# A nanobody against a CBS domain-containing protein

The nanobody covers a surface of this CBS domain-containing protein where helix, strands and loops meet. Leucine, valine and proline offer nonpolar contact there, alongside exposed backbone and several acidic side chains. All structures and binding outcomes described here are predictions, with no measurements behind them.

Target sequence: MNLLTDNEKISAAEDVQDLILASGQEAVLLRSQPGERLYGSDDATYEEVGPFPLEFVETPPEDLSNKIDAVACVLPDMDIRQEDHIRSEADEFRVQTIEDERLFGVVTHKVLKLVRLHGS

Starting binder: AVQLQASGGGFVQPGGSLRLSCAASGFTSSNGITGWFRQAPGKEREFVSYIYLRGGPTFYEDSVKGRFTISRDNSKNTVYLQMNSLRAEDTATYYCAATDSHQPYSLGTPYAYWGQGTQVTVSS

Backbone model:
């Protein structure tokens, strides 16, 4: 049974978020603009949405078996969607899934499962 | 209520330096973000830099990397933007903005609190 106060639960979530911030890694969000996507084409236009912190973690063996190329943690109030791409250094990924993670019922961060984009 | 005051603008020759200040009052969260934005006449407001106040990372728009440095002094509740190697393209009204959230949007981000702007003019 969890007897933590609400403030203690929030502080624990902030500690998890501090680890993501401390990783020193960053990415740029690439979001498709409405009405500009060409059907079946690599010519789609994406708006870059500013740098944000994230932490790449080791991809679990189950995810590798399911063709997930990378897993990253981001802050819980990030507005990331399945249509989005992210670019970090020379690598670009499509966001496959987005899952909230919780500690003591409080959302601590989001986990992104990513598929590497070829030729982009 | 949170109040932000941007200051430190002025006239400077190309290659010169200025230090902008964003003083906050009524702001009590140490987990928020403070950012700098700029807007030249006839152009859209653009992201310059932001800092996580909980001692997290700093981020810069590509055209200012290596020339601008954002920093904070928690004892004065103030965020600074040190601008070195200034260019004519840096001429703009500079705004500081803050939010209590960790959402680190650079462009079009709806920061909850905005200061009045301070003018920076770089001209020979």
């Amino acid at each position: 049974m969890n007897l933590l106060t609400d403030n203690e639960k929030i502080s624990a979530a902030e500690d998890v978020q501090d680890l993501i911030l401390a990783s020193g890694q960053e990415a740029v969000l690439l979001r498709s603009q409405p009405g500009e996507r060409l059907y079946g084409s690599d010519d789609a236009t994406y708006e870059e949405v500013g740098p944000f912190p994230l932490e790449f973690v080791e991809t679990p063996p189950e995810d590798l078996s399911n063709k997930i190329d990378a897993v990253a943690c981001v802050l819980p109030d990030m507005d990331i969607r399945q249509e989005d791409h992210i670019r970090s250094e020379a690598d670009e990924f499509r966001v496959q899934t987005i899952e909230d993670e919780r500690l003591f019922g409080v959302v601590t961060h989001k986990v992104l499962k990513l598929v590497r984009l070829h030729g982009s | 209520a949170v109040q932000l005051q941007a200051s430190g603008g002025g006239f400077v020759q190309p290659g010169g330096s200025l230090r902008l200040s964003c003083a906050a009052s009524g702001f009590t969260s140490s987990n928020g973000i403070t950012g700098w934005f700029r807007q030249a006449p006839g152009k859209e407001r653009e992201f310059v830099s932001y800092i996580y106040l909980r001692g997290g990372p700093t981020f810069y728009e590509d055209s200012v990397k290596g020339r601008f440095t954002i920093s904070r002094d928690n004892s004065k509740n103030t965020v600074y933007l040190q601008m070195n190697s200034l260019r004519a393209e840096d001429t703009a009204t500079y705004y500081c903005a803050a939010t209590d959230s960790h959402q680190p949007y650079s462009l079009g981000t709806p920061y909850a609190y905005w200061g009045q702007g301070t003018q920076v003019t770089v001209s020979s």

Residues are numbered sequentially along each chain, with no antibody numbering scheme. The binder's CDR2 region lies against the target's helical residues E14 and L21 and the strand around P51, while CDR3 reaches from target V49 to the loop bearing D77. Each step alters the working design, the best variant so far, and is judged against it. Only improvements are carried forward.

## The helix and the acidic loop

Introduced into the binder, Y52R gives a predicted affinity that is severely compromised. The CDR2 tyrosine rests against target L21, P53 and L75, whereas the arginine variant finds no reliable pose. This nonpolar patch probably offers a charged group little compensation for leaving water.

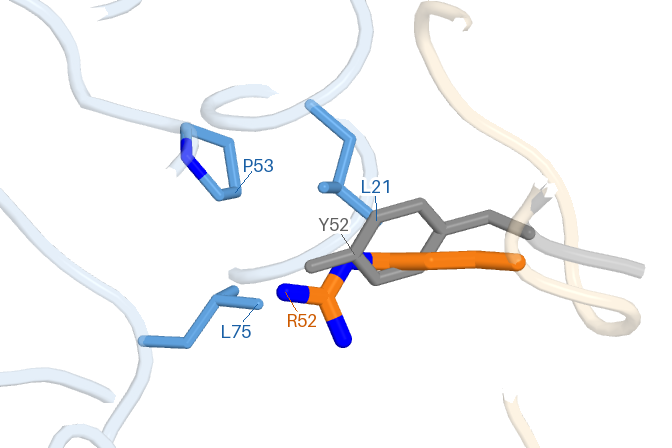
Y52R with target L21, P53 and L75, showing the old side chain in gray, the new one in orange and target residues in blue. Throughout, dashed lines are the polar contacts of just the one model drawn; the text counts only contacts that most of the models share.

The computed verdict on H102N is essentially unchanged binding. In CDR3, the histidine lies against target L75 and D77 and hydrogen-bonds to D77 through its backbone. Asparagine gives up L75 but still touches and hydrogen-bonds to D77, which suggests that the ring is dispensable.

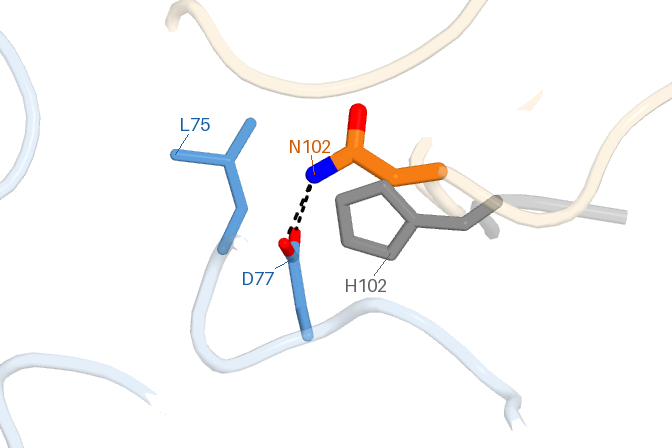
H102N with target L75 and D77, the old binder superimposed on the new pose.

If R54Y and Y105E are tested together, they are expected to come out far behind the working design. Binder R54 forms salt bridges with target E14 and D18, and binder Y105 leans on target V49; the variant cannot be placed with confidence. Removing a positive charge and adding a negative one could both hurt on an acidic surface, but this step cannot separate them.

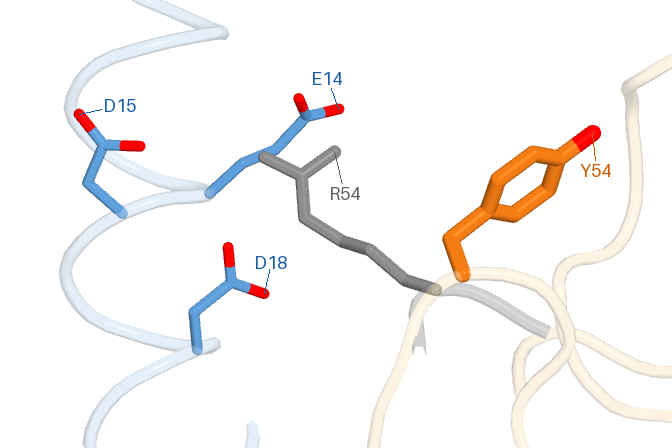
R54Y with target E14, D15 and D18, the variant overlaid on the earlier pose.

Relative to the working design, S101Y leaves the modelled association about the same. Serine only grazes target D77, while tyrosine packs against it. The pose shifts, however, and binder H102 loses its backbone hydrogen bond to D77 as binder P104 leaves target F52. The gain and the losses may cancel.

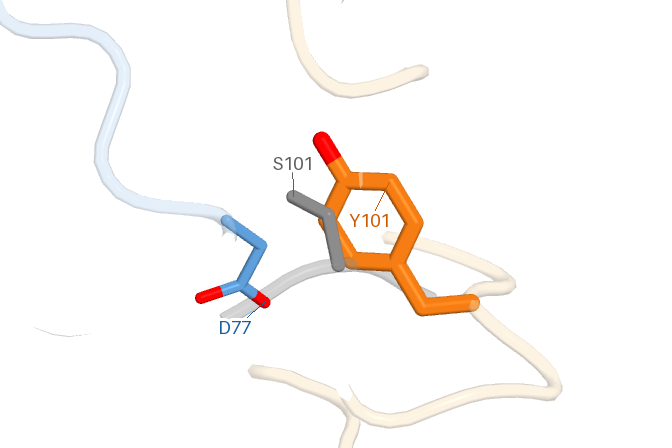
S101Y with target D77, the old binder superimposed on the new pose.

Introduced alone, R54Y sharply lowers the predicted affinity. The arginine's salt bridges to target E14 and D18 are unavailable to a neutral tyrosine, and no dependable pose emerges. Charge pairing thus appears important here. This substitution could account for the earlier double result, leaving the effect of Y105E unknown.

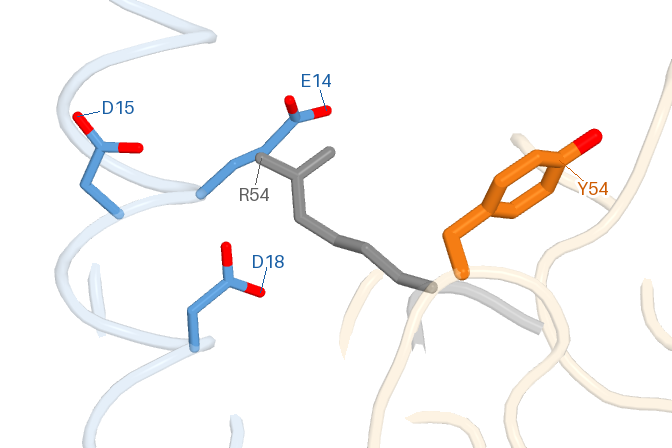
R54Y beside target E14, D15 and D18, overlaid on the earlier pose.

For Q103R, the verdict is little change in predicted binding. Glutamine brushes target D77 and D79, and arginine brushes only D77, without forming a salt bridge. The pose also moves, bringing binder D62 near the like-charged target E48 and breaking the backbone bond from binder H102 to D77. Merely placing a positive charge near the acidic loop seems insufficient.

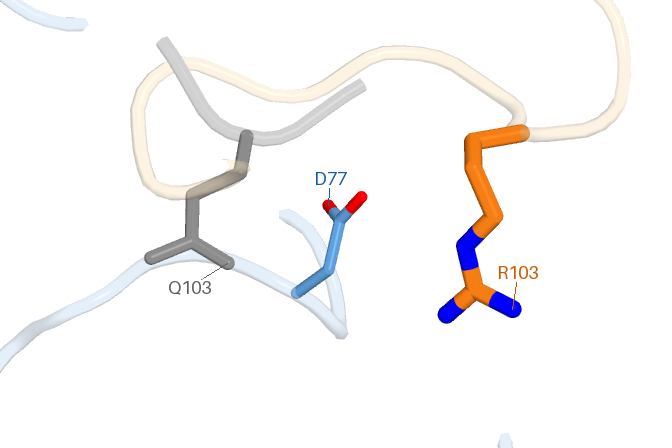
Q103R with target D77, the old binder superimposed on the new pose.

## CDR2 over target L21 and P53

If P57E is tested, it should come out ahead of the working design in predicted binding. Proline and glutamate both pack against target L21, so the contacts do not explain the gain. Freeing the backbone from proline's ring may help the loop settle, while glutamate's methylene groups can still cover the leucine. P57E joins the working design.

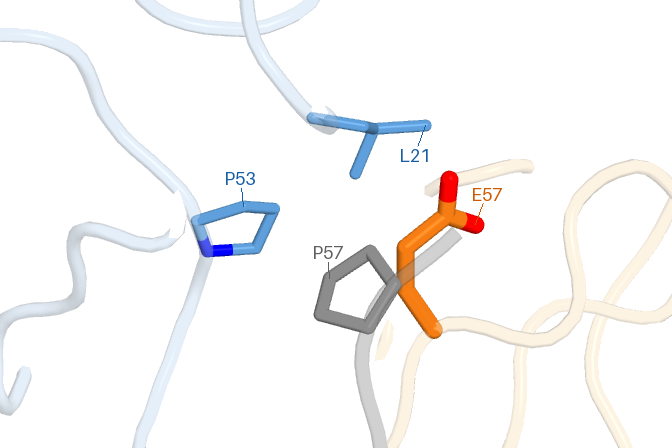
P57E with target L21 and P53.

Relative to this new working design, Y52G with E57F greatly weakens the computed association. Binder Y52 covers target L21, P53 and L75, and binder E57 also meets L21; the variant has no trustworthy pose. Glycine presumably leaves a gap that the new phenylalanine does not make good, although either substitution could be responsible.

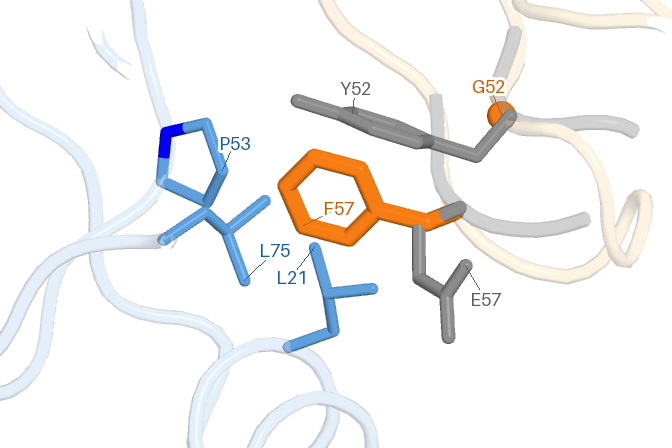
E57F and Y52G with target L21, P53 and L75, overlaid on the earlier pose.

Introduced into the binder, F59Y gives a lower predicted affinity. Both rings lie against target E26, P51 and P53, so the contacts reveal no cause. One possibility is that the added hydroxyl sheds water without finding a hydrogen-bond partner.

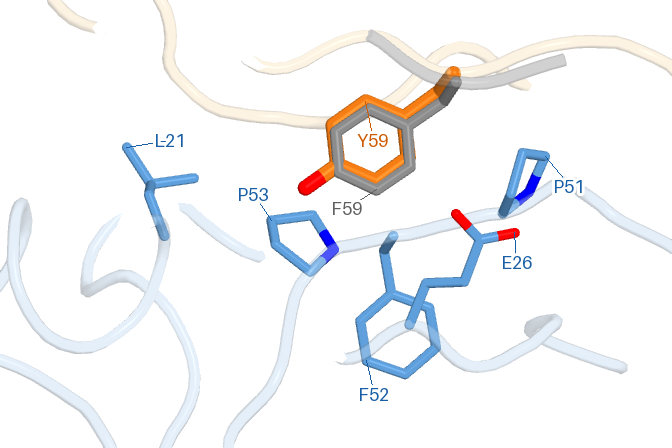
F59Y with target L21, E26, P51, F52 and P53.

## CDR3 between loop and strand

The computed verdict on S101L is greatly reduced binding. In the current working design, the serine hydrogen-bonds to target D77. A leucine side chain cannot do so, and the variant yields no convincing pose. Size alone is an unlikely cause, since tyrosine is tolerated in the starting design. The position may prefer a hydroxyl beside the aspartate, though the two backgrounds differ.

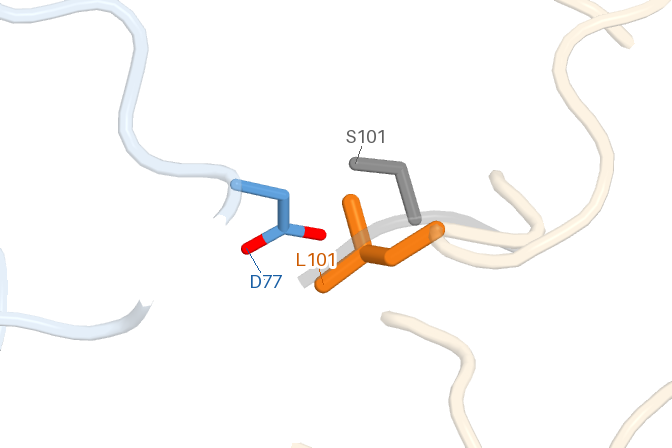
S101L with target D77, overlaid on the earlier pose.

Put to the test, P110S is expected to come out ahead of the working design. Neither residue makes lasting contact with the target, but the pose shifts. Binder P104 gains packing against target L29 and V49, and binder Y105 gains a hydrogen bond to target D77, while binder H102 loses its backbone bond to that aspartate. The benefit is probably indirect, with the loss of proline letting CDR3 sit differently. P110S is carried forward.

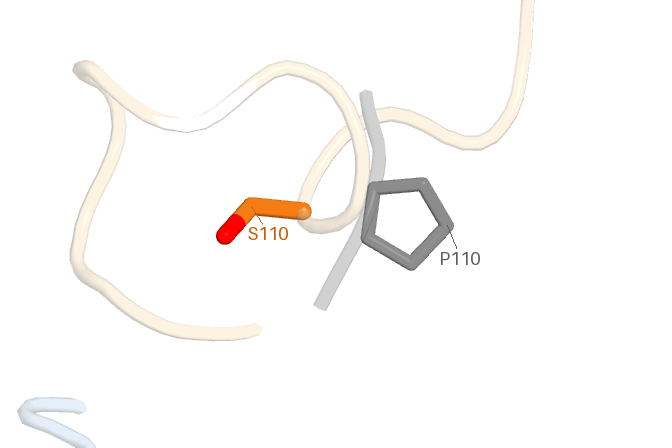
P110S, with no target residue near enough to be drawn.

Relative to the working design, S106A with G108S strengthens the predicted association. Binder S106 touches target G50 and hydrogen-bonds to the backbone of V49 and G50; alanine gives up those bonds and packs against both residues. Binder position 108 makes no steady contact before or after, and binder Y52 slips off target P53. A methyl group may suit this strand because it is cheaper to bury than a hydroxyl, or replacing glycine may steady the loop. Neither substitution can be credited alone, and both enter the working design.

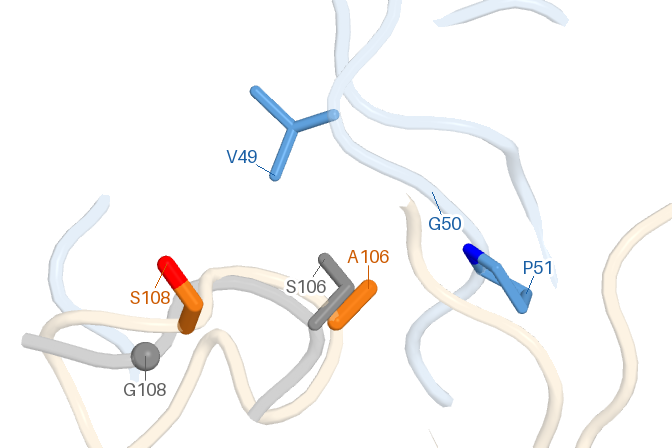
S106A and G108S with target V49, G50 and P51.

## The aromatic side chains of CDR2

Introduced on its own, Y52G leaves the predicted affinity severely compromised. The tyrosine now packs only against target L21, yet without it the binder finds no reliable pose. Lost nonpolar contact and a looser backbone are both plausible causes. The earlier result for Y52G with E57F therefore says little about phenylalanine at binder position 57.

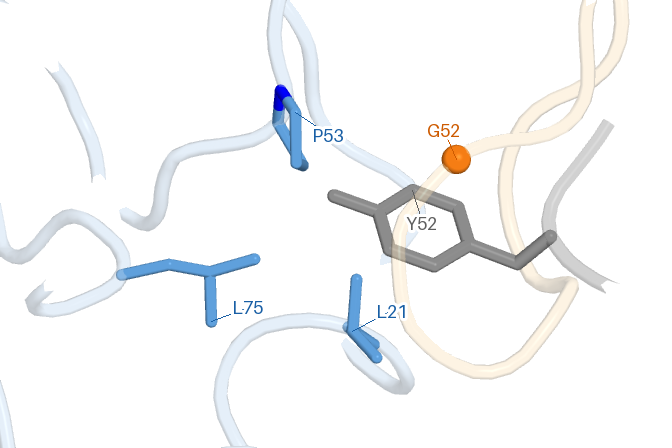
Y52G with target L21, P53 and L75.

The verdict on Y50K is a large drop in predicted binding. The tyrosine hydrogen-bonds to the backbone of target P51, whereas the lysine variant cannot be confidently positioned. Lysine can also donate hydrogen bonds, but its flexible, charged chain is probably a poor stand-in for a hydroxyl held on a rigid ring.

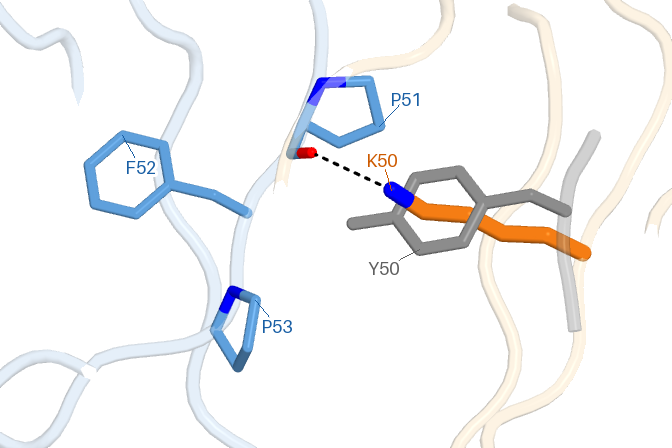
Y50K with target P51, F52 and P53.

If Y52D and F59H are tested together, they are predicted to fall far behind the working design. Binder Y52 rests on target L21 and binder F59 on target E26, P51 and P53, and no credible pose remains after their replacement. Both substitutions make packing residues more polar, and aspartate adds negative charge near an acidic surface. Their separate shares are unresolved.

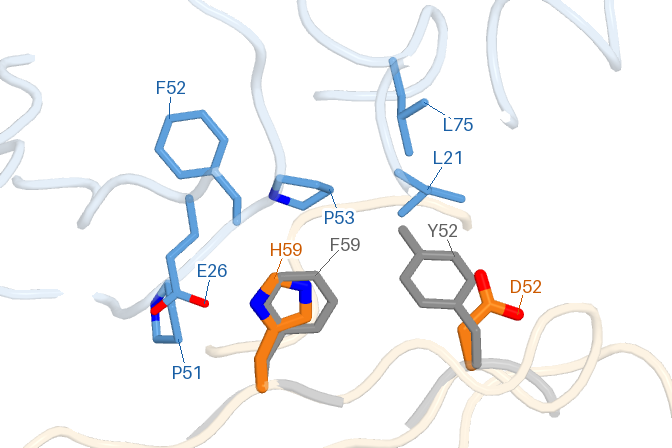
F59H and Y52D with target L21, E26, P51, F52, P53 and L75, overlaid on the earlier pose.

Relative to the working design, Y52F with H102A scarcely alters the modelled association. Phenylalanine keeps the tyrosine's contact with target L21 and adds P53 and L75. Alanine, like histidine, touches target D77, and binder Q103 now packs there too. Unless opposing effects cancel, neither the tyrosine hydroxyl nor the histidine ring is essential. The pair is not carried forward.

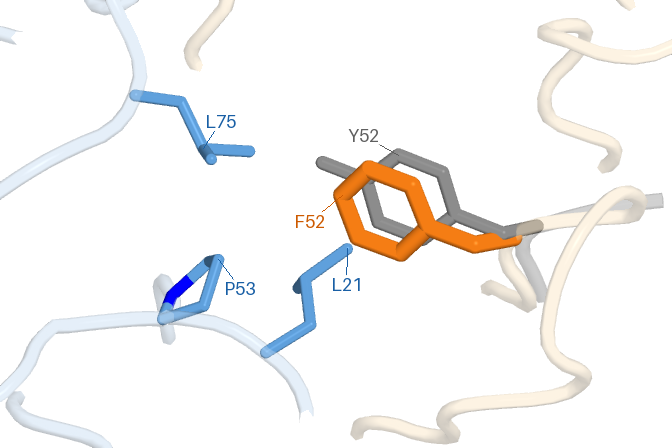
Y52F with target L21, P53 and L75.

Introduced together, F59K and S101N give a much poorer predicted affinity. Beforehand, binder F59 covers target E26, P51 and P53, and binder S101 only skims target D77; afterwards there is no dependable pose. Lysine might in principle pair with E26, but it lacks a flat face to set against the prolines. That is a plausible cause, although a contribution from S101N cannot be excluded.

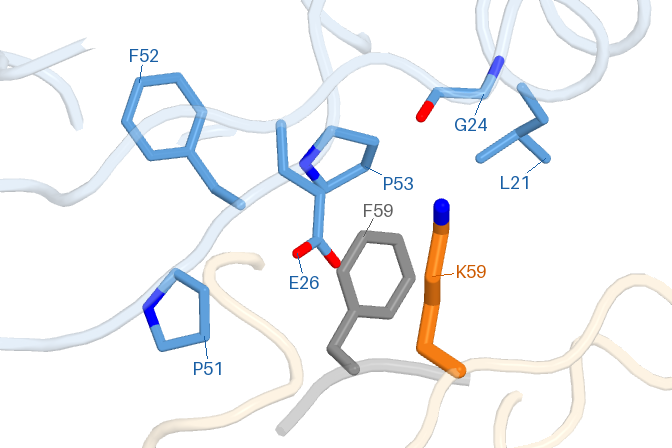
F59K with target L21, G24, E26, P51, F52 and P53.

## The interface as a whole

The best design in the series carries P57E, S106A, G108S and P110S. It ranks far above the start in predicted binding, and its interface is modelled with confidence.

Final binder: AVQLQASGGGFVQPGGSLRLSCAASGFTSSNGITGWFRQAPGKEREFVSYIYLRGGETFYEDSVKGRFTISRDNSKNTVYLQMNSLRAEDTATYYCAATDSHQPYALSTSYAYWGQGTQVTVSS

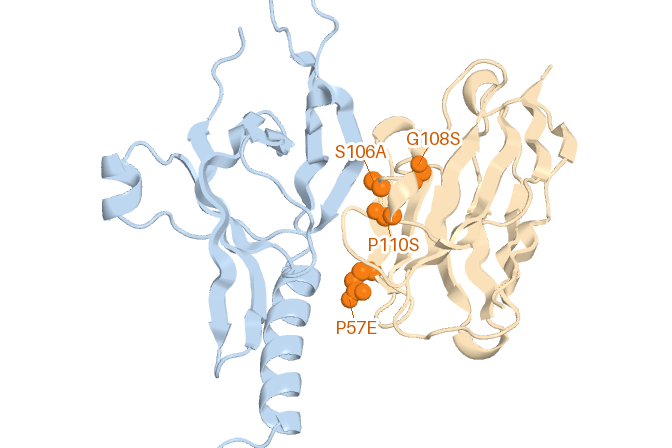
The final complex, with the target in pale blue, the binder in pale orange and side chains that differ from the start as orange spheres.

In this model, binder Q103 makes a backbone-to-backbone hydrogen bond with target D79, and binder L107 lies against target V49. The framework also takes part: binder F47 rests on target P51, and binder K65 forms a salt bridge with target E26. Binder E61 and D62 sit near target E48, a possible repulsion that no substitution probes.

The predictions favor a binder anchored through CDR2. It has tyrosine at position 50 to reach the backbone of target P51, and arginine at 54 to pair with target E14. It also sets an aromatic ring at 52 over target L21, and phenylalanine in preference to tyrosine at 59 over target P51 and P53. At binder position 57, glutamate is favored over proline.

In CDR3, the predictions favor serine over proline at 110, and alanine at 106 together with serine at 108, in a loop that packs against target L29, V49 and G50. Binder positions 102 and 103 appear tolerant, while 101 accepts serine or, in the starting design, tyrosine. The changes to avoid, on this computed evidence, are leucine at 101, loss of the positive charge at 54, and replacement of the CDR2 aromatic rings with charged residues or, at 52, with glycine.